How can a nanobody grip a surface where greasy side chains sit among charges of both signs? The target, an ABM domain-containing protein, poses this problem across neighbouring helices and strands: covering nonpolar surface is favourable, but taking water away from a charge is costly unless a partner replaces it. All structures and binding outcomes here are computed predictions, not measurements.

Target sequence: MMRRCCGEMDSSSRASDDSIHSQQRFNKIHQRILPRQQFNSYLGNLFIMVYTIVVHLYAKDDQECIDKLSAKLIEASRVYSKDQETISWFVMQDIKDPRAFTIVERYEQESSQKYHLENPYWKTFDPYVIPLLEKPMDLRRLEELDTSKDVVVPE

Starting nanobody: QVQLVESGGGLVQAGDSLRLACAASGIDFDIYSIGWFRQAPGKEREYIARISGDGDITYYADSVKGRYTISRDNAKNTAYLQMNSLKPEDTANYYCAALNYPGGITAAEHYDYWGQGTQVTVSS

In silico complex, binder last:
Amino acid sequence: MMRRCCGEMDSSSRASDDSIHSQQRFNKIHQRILPRQQFNSYLGNLFIMVYTIVVHLYAKDDQECIDKLSAKLIEASRVYSKDQETISWFVMQDIKDPRAFTIVERYEQESSQKYHLENPYWKTFDPYVIPLLEKPMDLRRLEELDTSKDVVVPE
Amino acid sequence: QVQLVESGGGLVQAGDSLRLACAASGIDFDIYSIGWFRQAPGKEREYIARISGDGDITYYADSVKGRYTISRDNAKNTAYLQMNSLKPEDTANYYCAALNYPGGITAAEHYDYWGQGTQVTVSS
């Protein structure tokens, strides 16, 4: 018997909300590009932060949807991990709630999305995945903080 | 400075067509998905349509499927919404929005940049 995991695809609408992602870019200092302070100070205008996207997905309460989502995410990770300027493309399932999945995508910079769009795989990913979900994907865009340097934590 | 500017709104009669444009500046347009949203008085903002950065993949809300067509011209940094067979319930302020992510996102809170809107009024 054929199981129908993906019924009809329904988009959910949400009230518009201003994101508080106020990014303080290091590019405030762009008068001149040449002055090299000291190279061991990557806090200058030469530093490019890794761009990270975290996506949360929640499968419909149907074992077939959960299994399909898991398999598709594993395939996607193998494909996308090889894209140019992609550092990693990790996929994870919650250890207590098997319906909950998380993707962590790490790119060399924000413009790296161009290579993601050039990979034709994404055109099969969305149509397959979206019908499996109970609610829209939740997207967060982040710049990774530099943990390689000493820091003084304010009192 | 990123800007999105909608144009092409106006007053039309039921059954008419309109074409909206969304002109973008200050971004690398071809890596941004463009979405169209609308908001009628007293209602929440509604997702309508979305087009991928390369223009190859489009999505439509059920309320407009078959009547609206989204497109883009990356050489002109402009996206378009062709609206046919307009109905009085299509009356709303129409907004374009941009998001640097290739797929699947229809929730307004995830979009980075927004236009100020263009009014479409459809009389019966």

Residues are numbered sequentially along each chain, not by an antibody scheme. Each variant is made from, and compared with, the best design so far, called the current lead.

Q: What happens on changing the binder's isoleucine 31 to leucine?

A: Ile31, in the CDR1 loop, only grazes Leu117 on a target helix. The modelled interface improves, and this variant becomes the current lead. Leu31 rests properly against Leu117, probably because moving the branch away from the backbone gives an equally greasy side chain a better fit.

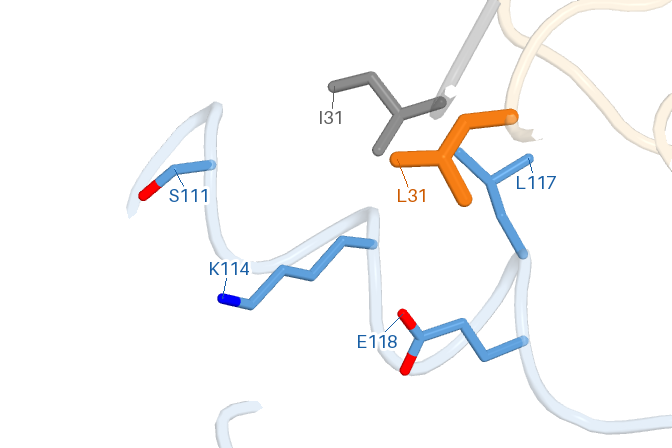
Isoleucine 31 to leucine near target Lys114 and Leu117, with the old side chain gray, the new one orange and target residues blue. Only one of the repeated predictions is pictured each time, with dashes for its possible hydrogen bonds; the text counts only contacts that most of the models share.

Q: In CDR3, what comes of changing proline 102 to glycine?

A: Pro102 lies against the target's His116, Leu117 and Trp122. Predicted binding is far weaker, so proline stays. The variant cannot be placed reliably on the target. Glycine removes a nonpolar ring and frees the backbone, and either could be responsible.

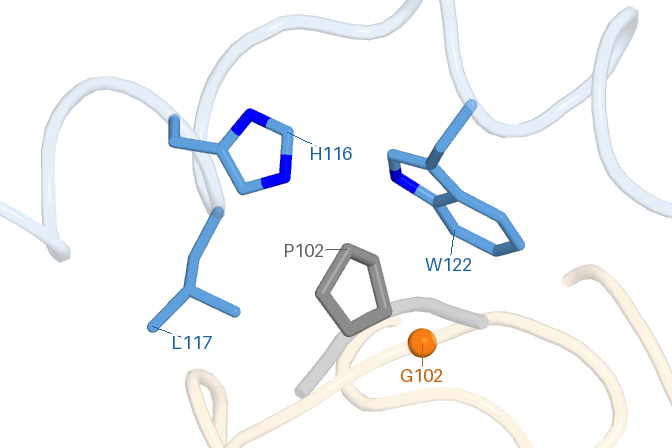
Proline 102 to glycine, with target His116, Leu117 and Trp122.

Q: How does the binder respond to changing leucine 99 to glutamate?

A: Leu99, in CDR3, makes only glancing contact with the target's strand residues Leu139 and Arg141. The modelled interface deteriorates sharply, and the change is dropped. No dependable binding arrangement emerges. A charge beside Leu139 may cost more than any attraction to Arg141 repays.

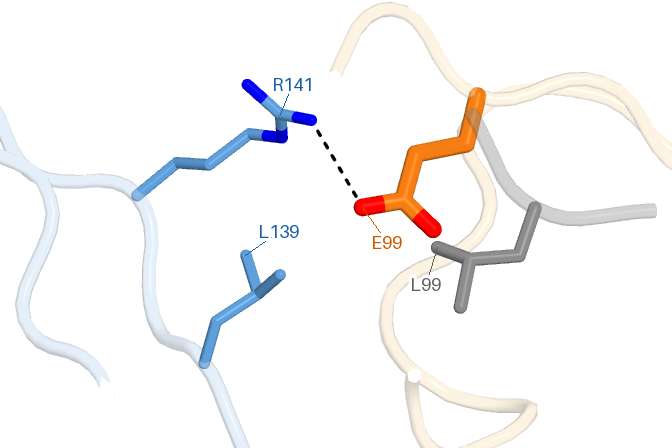
Leucine 99 to glutamate, beside target Leu139 and Arg141.

Q: What about leucine 99 to alanine?

A: This shortens the same binder side chain that brushes target Leu139 and Arg141. Predicted binding is much weaker, and leucine remains. Again the placement is uncertain. Since alanine adds no charge, the two variants together suggest that leucine's nonpolar bulk matters, perhaps in supporting CDR3, although its light contacts do not explain so large a loss.

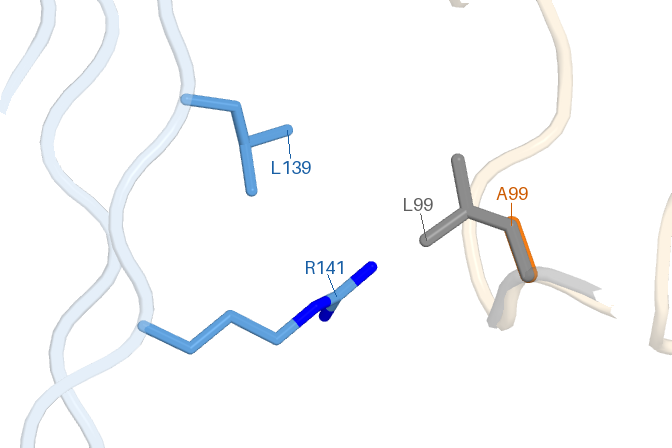
Leucine 99 to alanine, beside target Leu139 and Arg141.

Q: In CDR2, what follows from changing isoleucine 57 to glutamate?

A: Ile57 leans on the target's helical Trp122 and Lys123. The modelled interface deteriorates greatly, so the current lead stands. There is no trustworthy pose to inspect. Glutamate could in principle pair with the lysine, but is probably a poor cover for the tryptophan ring.

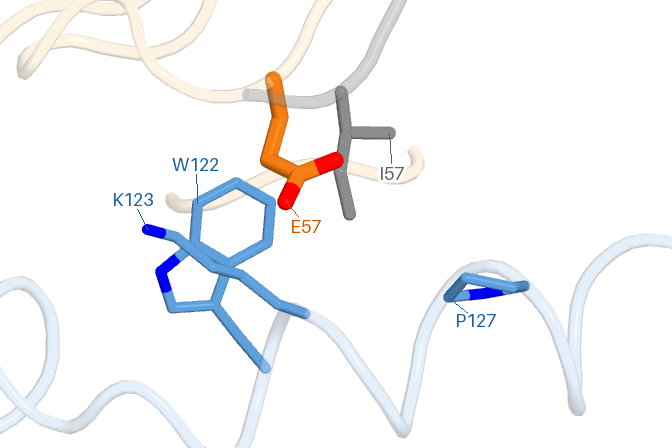
Isoleucine 57 to glutamate, with target Trp122, Lys123 and Pro127.

Q: What is the effect of changing glutamate 109 to asparagine?

A: Glu109, in CDR3, sits near another negative charge, the target's Asp138. Predicted binding is far weaker, and glutamate is retained. The model finds no convincing placement. Removing a repulsion would ordinarily help, so the contacts do not explain this result.

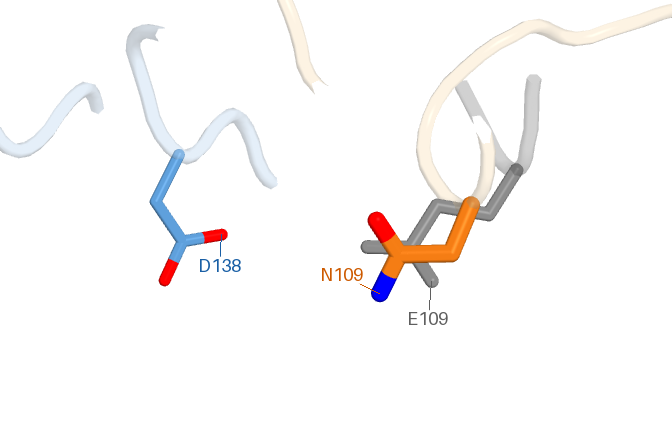
Glutamate 109 to asparagine, near target Asp138.

Q: What does changing serine 52 to aspartate do?

A: Ser52, in CDR2, touches the target's Trp122. Predicted binding is essentially unchanged, and the change is not carried forward. Asp52 keeps that contact while bringing its negative charge near target Asp126. The position appears to tolerate the charge without profiting from it.

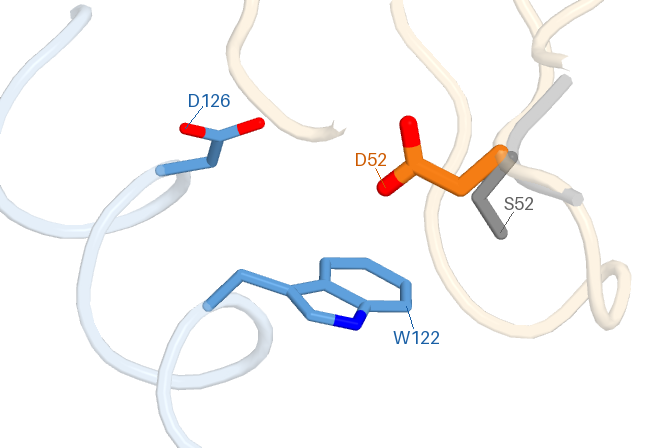
Serine 52 to aspartate, with target Trp122 and Asp126.

Q: How does a variant fare that changes proline 102 to phenylalanine?

A: The binder's proline meets target His116, Leu117 and Trp122. The modelled interface holds about steady, and the current lead keeps proline. In a shifted pose, Phe102 contacts Leu117 and Trp122. The backbone hydrogen bond to target Asp126 passes from binder Gly104 to Gly103, Gly104 bonds to the backbone of target Met137, and binder Ile105 leaves target Leu139. Set beside glycine, this suggests that nonpolar contact matters more here than proline's rigidity.

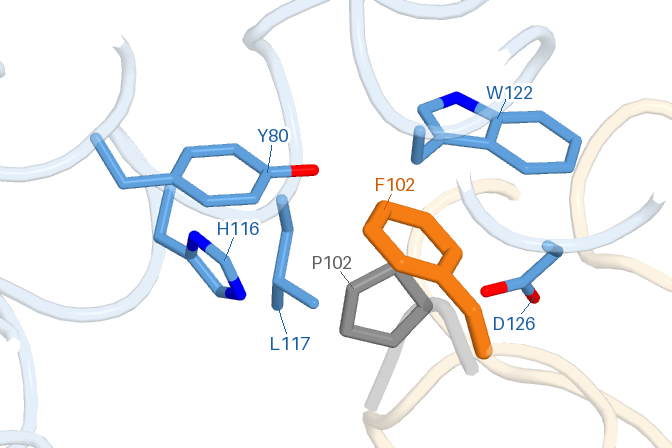
Proline 102 to phenylalanine, among target His116, Leu117, Trp122 and Asp126.

Q: What results from changing tyrosine 59 to lysine?

A: Tyr59, in CDR2, forms a hydrogen bond with the target's Asp126. Much weaker binding is predicted, so tyrosine stays. The variant has no well-defined position on the target. Lysine might offer a salt bridge, but its flexible chain seemingly cannot stand in for a rigid ring tipped with a hydroxyl.

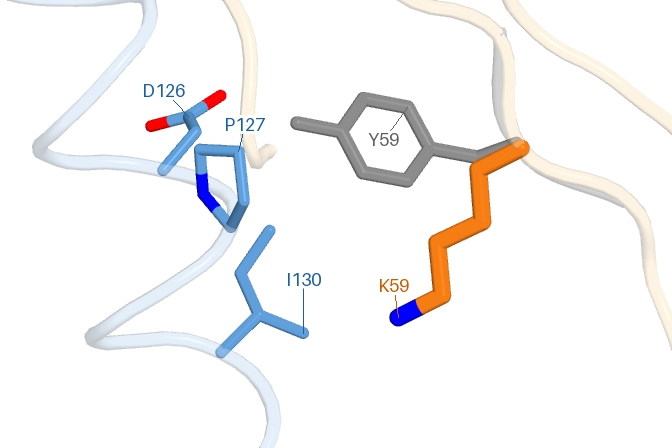
Tyrosine 59 to lysine, with target Asp126, Pro127 and Ile130.

Q: What if the change is aspartate 56 to tryptophan?

A: Asp56, in CDR2, lies against the target's Lys123 and forms a salt bridge with it. The modelled interface deteriorates, and the variant is set aside. The pose moves, with Trp56 touching Lys123 and also reaching target Arg14 and Ala15. The added contact apparently does not make up for the lost charge pair.

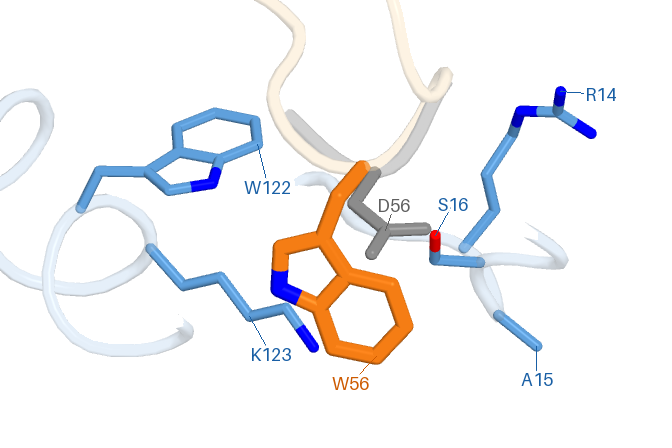
Aspartate 56 to tryptophan, with target Arg14, Ala15 and Lys123.

Q: What happens on changing isoleucine 57 to threonine?

A: The binder's Ile57 covers parts of target Trp122 and Lys123. Predicted binding is weaker, and isoleucine is kept. The binder shifts, and Thr57 holds Trp122 but loses Lys123. Threonine is branched like isoleucine but smaller and more polar, so it probably preserves only part of the nonpolar cover, a milder disruption than glutamate's charge.

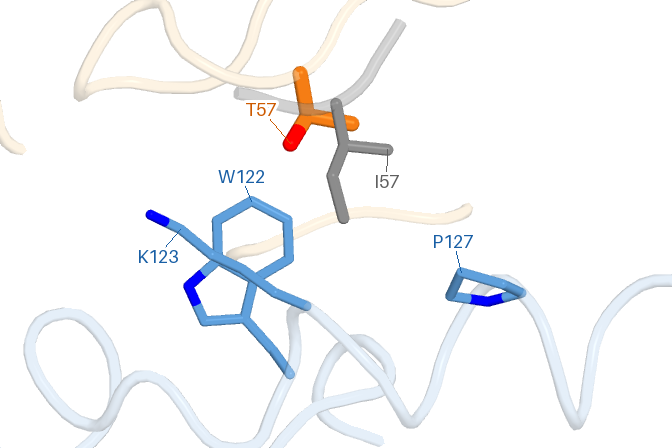
Isoleucine 57 to threonine, with target Trp122, Lys123 and Pro127.

Q: In CDR3, what comes of changing asparagine 100 to lysine?

A: Asn100 makes a hydrogen bond through its backbone to the target's Gln113. Predicted binding is stronger, and Lys100 joins Leu31 in the current lead. The backbone bond survives and the lysine now lies against target Leu117, while the pose adjusts and binder Ile105 loses contact with target Leu139. The gain plausibly comes from lysine's long hydrocarbon stem.

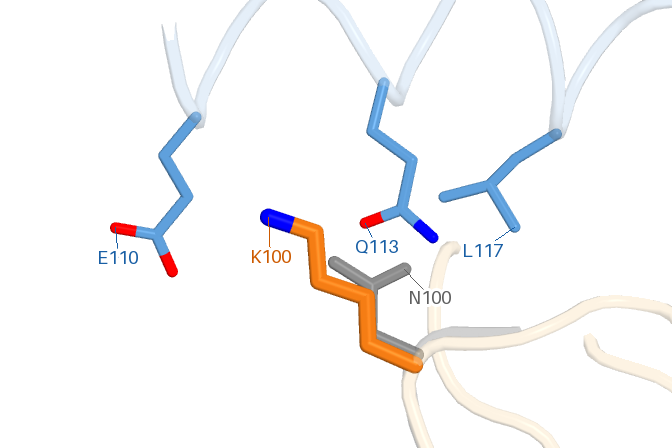
Asparagine 100 to lysine, with target Glu110, Gln113 and Leu117.

Q: What is the effect of changing proline 102 to serine?

A: In the current lead, Pro102 still sits against target His116, Leu117 and Trp122. The modelled interface deteriorates severely, so proline remains. No reliable pose is found. Like glycine, serine lacks the nonpolar surface that proline and phenylalanine share, which is the likely cause.

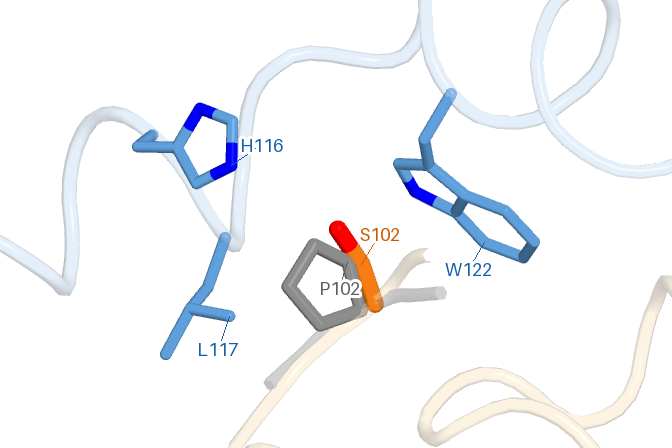
Proline 102 to serine, with target His116, Leu117 and Trp122.

Q: What does changing serine 52 to phenylalanine do?

A: The binder's small Ser52 contacts target Trp122. Predicted binding is far stronger, making this variant the current lead. Phe52 spans target Leu117 and Trp122, probably covering nonpolar surface that neither serine nor aspartate can.

Other contacts rearrange and may contribute. Binder Ile57 reaches target Pro127, binder Leu99 settles against target Leu139, and binder Lys100 forms a salt bridge with target Glu110. Meanwhile the binder's Pro102 lets go of target His116 and Trp122, and its Gly104 loses the backbone bond to target Asp126.

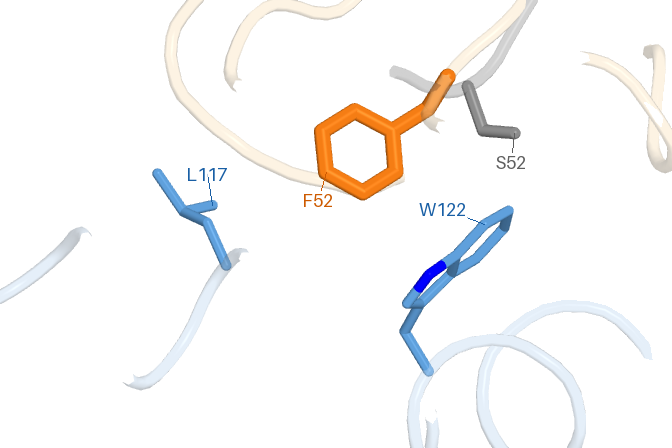
Serine 52 to phenylalanine, with target Leu117 and Trp122.

Q: How does the binder respond to changing tyrosine 101 to histidine?

A: Tyr101, in CDR3, nestles against the target's strand residues Ile53, Val55, Glu105 and Leu139, with a hydrogen bond to Glu105. Far weaker binding is predicted, and tyrosine is retained. The variant's placement is unresolved. Histidine is shorter and more polar, so it probably cannot both fill this greasy patch and reach the glutamate.

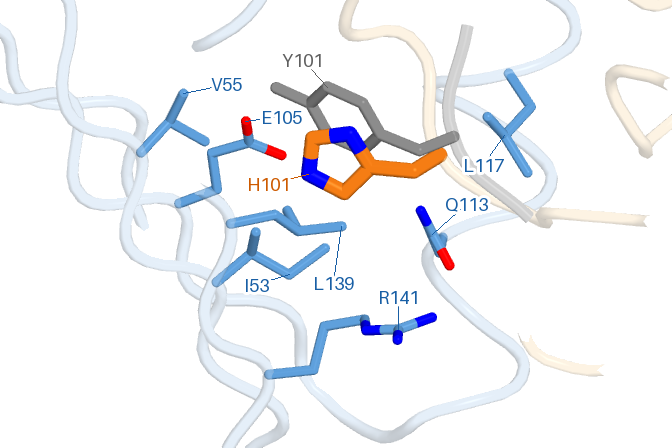
Tyrosine 101 to histidine, with target Ile53, Val55, Glu105 and Leu139.

Q: Which design comes out best overall?

A: It combines isoleucine 31 to leucine, serine 52 to phenylalanine and asparagine 100 to lysine. Its interface is modelled with confidence, and its predicted binding is far stronger than that of the starting nanobody.

Final sequence: QVQLVESGGGLVQAGDSLRLACAASGIDFDLYSIGWFRQAPGKEREYIARIFGDGDITYYADSVKGRYTISRDNAKNTAYLQMNSLKPEDTANYYCAALKYPGGITAAEHYDYWGQGTQVTVSS

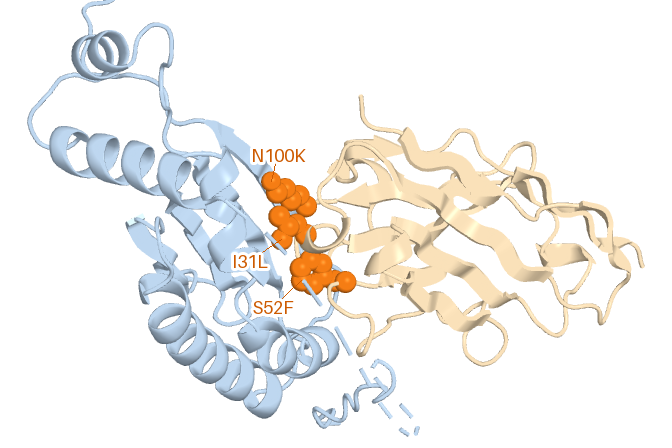
The whole final complex, with the target pale blue, the binder pale orange and side chains that differ from the start as orange spheres.

Q: What does this target want from a binder?

A: On the helices, the predictions favor nonpolar cover for target Leu117 and Trp122. The binder supplies it with leucine at 31, an aromatic ring at 52, isoleucine at 57, a long lysine at 100 and proline at 102, where phenylalanine is tolerated in an earlier lead. On the strands, they favor binder Tyr101, which combines packing with a hydrogen bond to target Glu105, and binder Leu99 beside target Leu139.

Matched charges surround these contacts in the final model: binder Asp54 and Asp56 with target Lys123, binder Lys100 with target Glu110, and binder Asp112 with target Arg141. Of these, only the Asp56 pair is tested by removal.

In the binder, the predictions argue against small or polar replacements at 57, 99 and 102, histidine at 101, lysine at 59 and trading the charge at 56 for bulk. They also favor keeping Glu109, even though its contacts make it look unhelpful.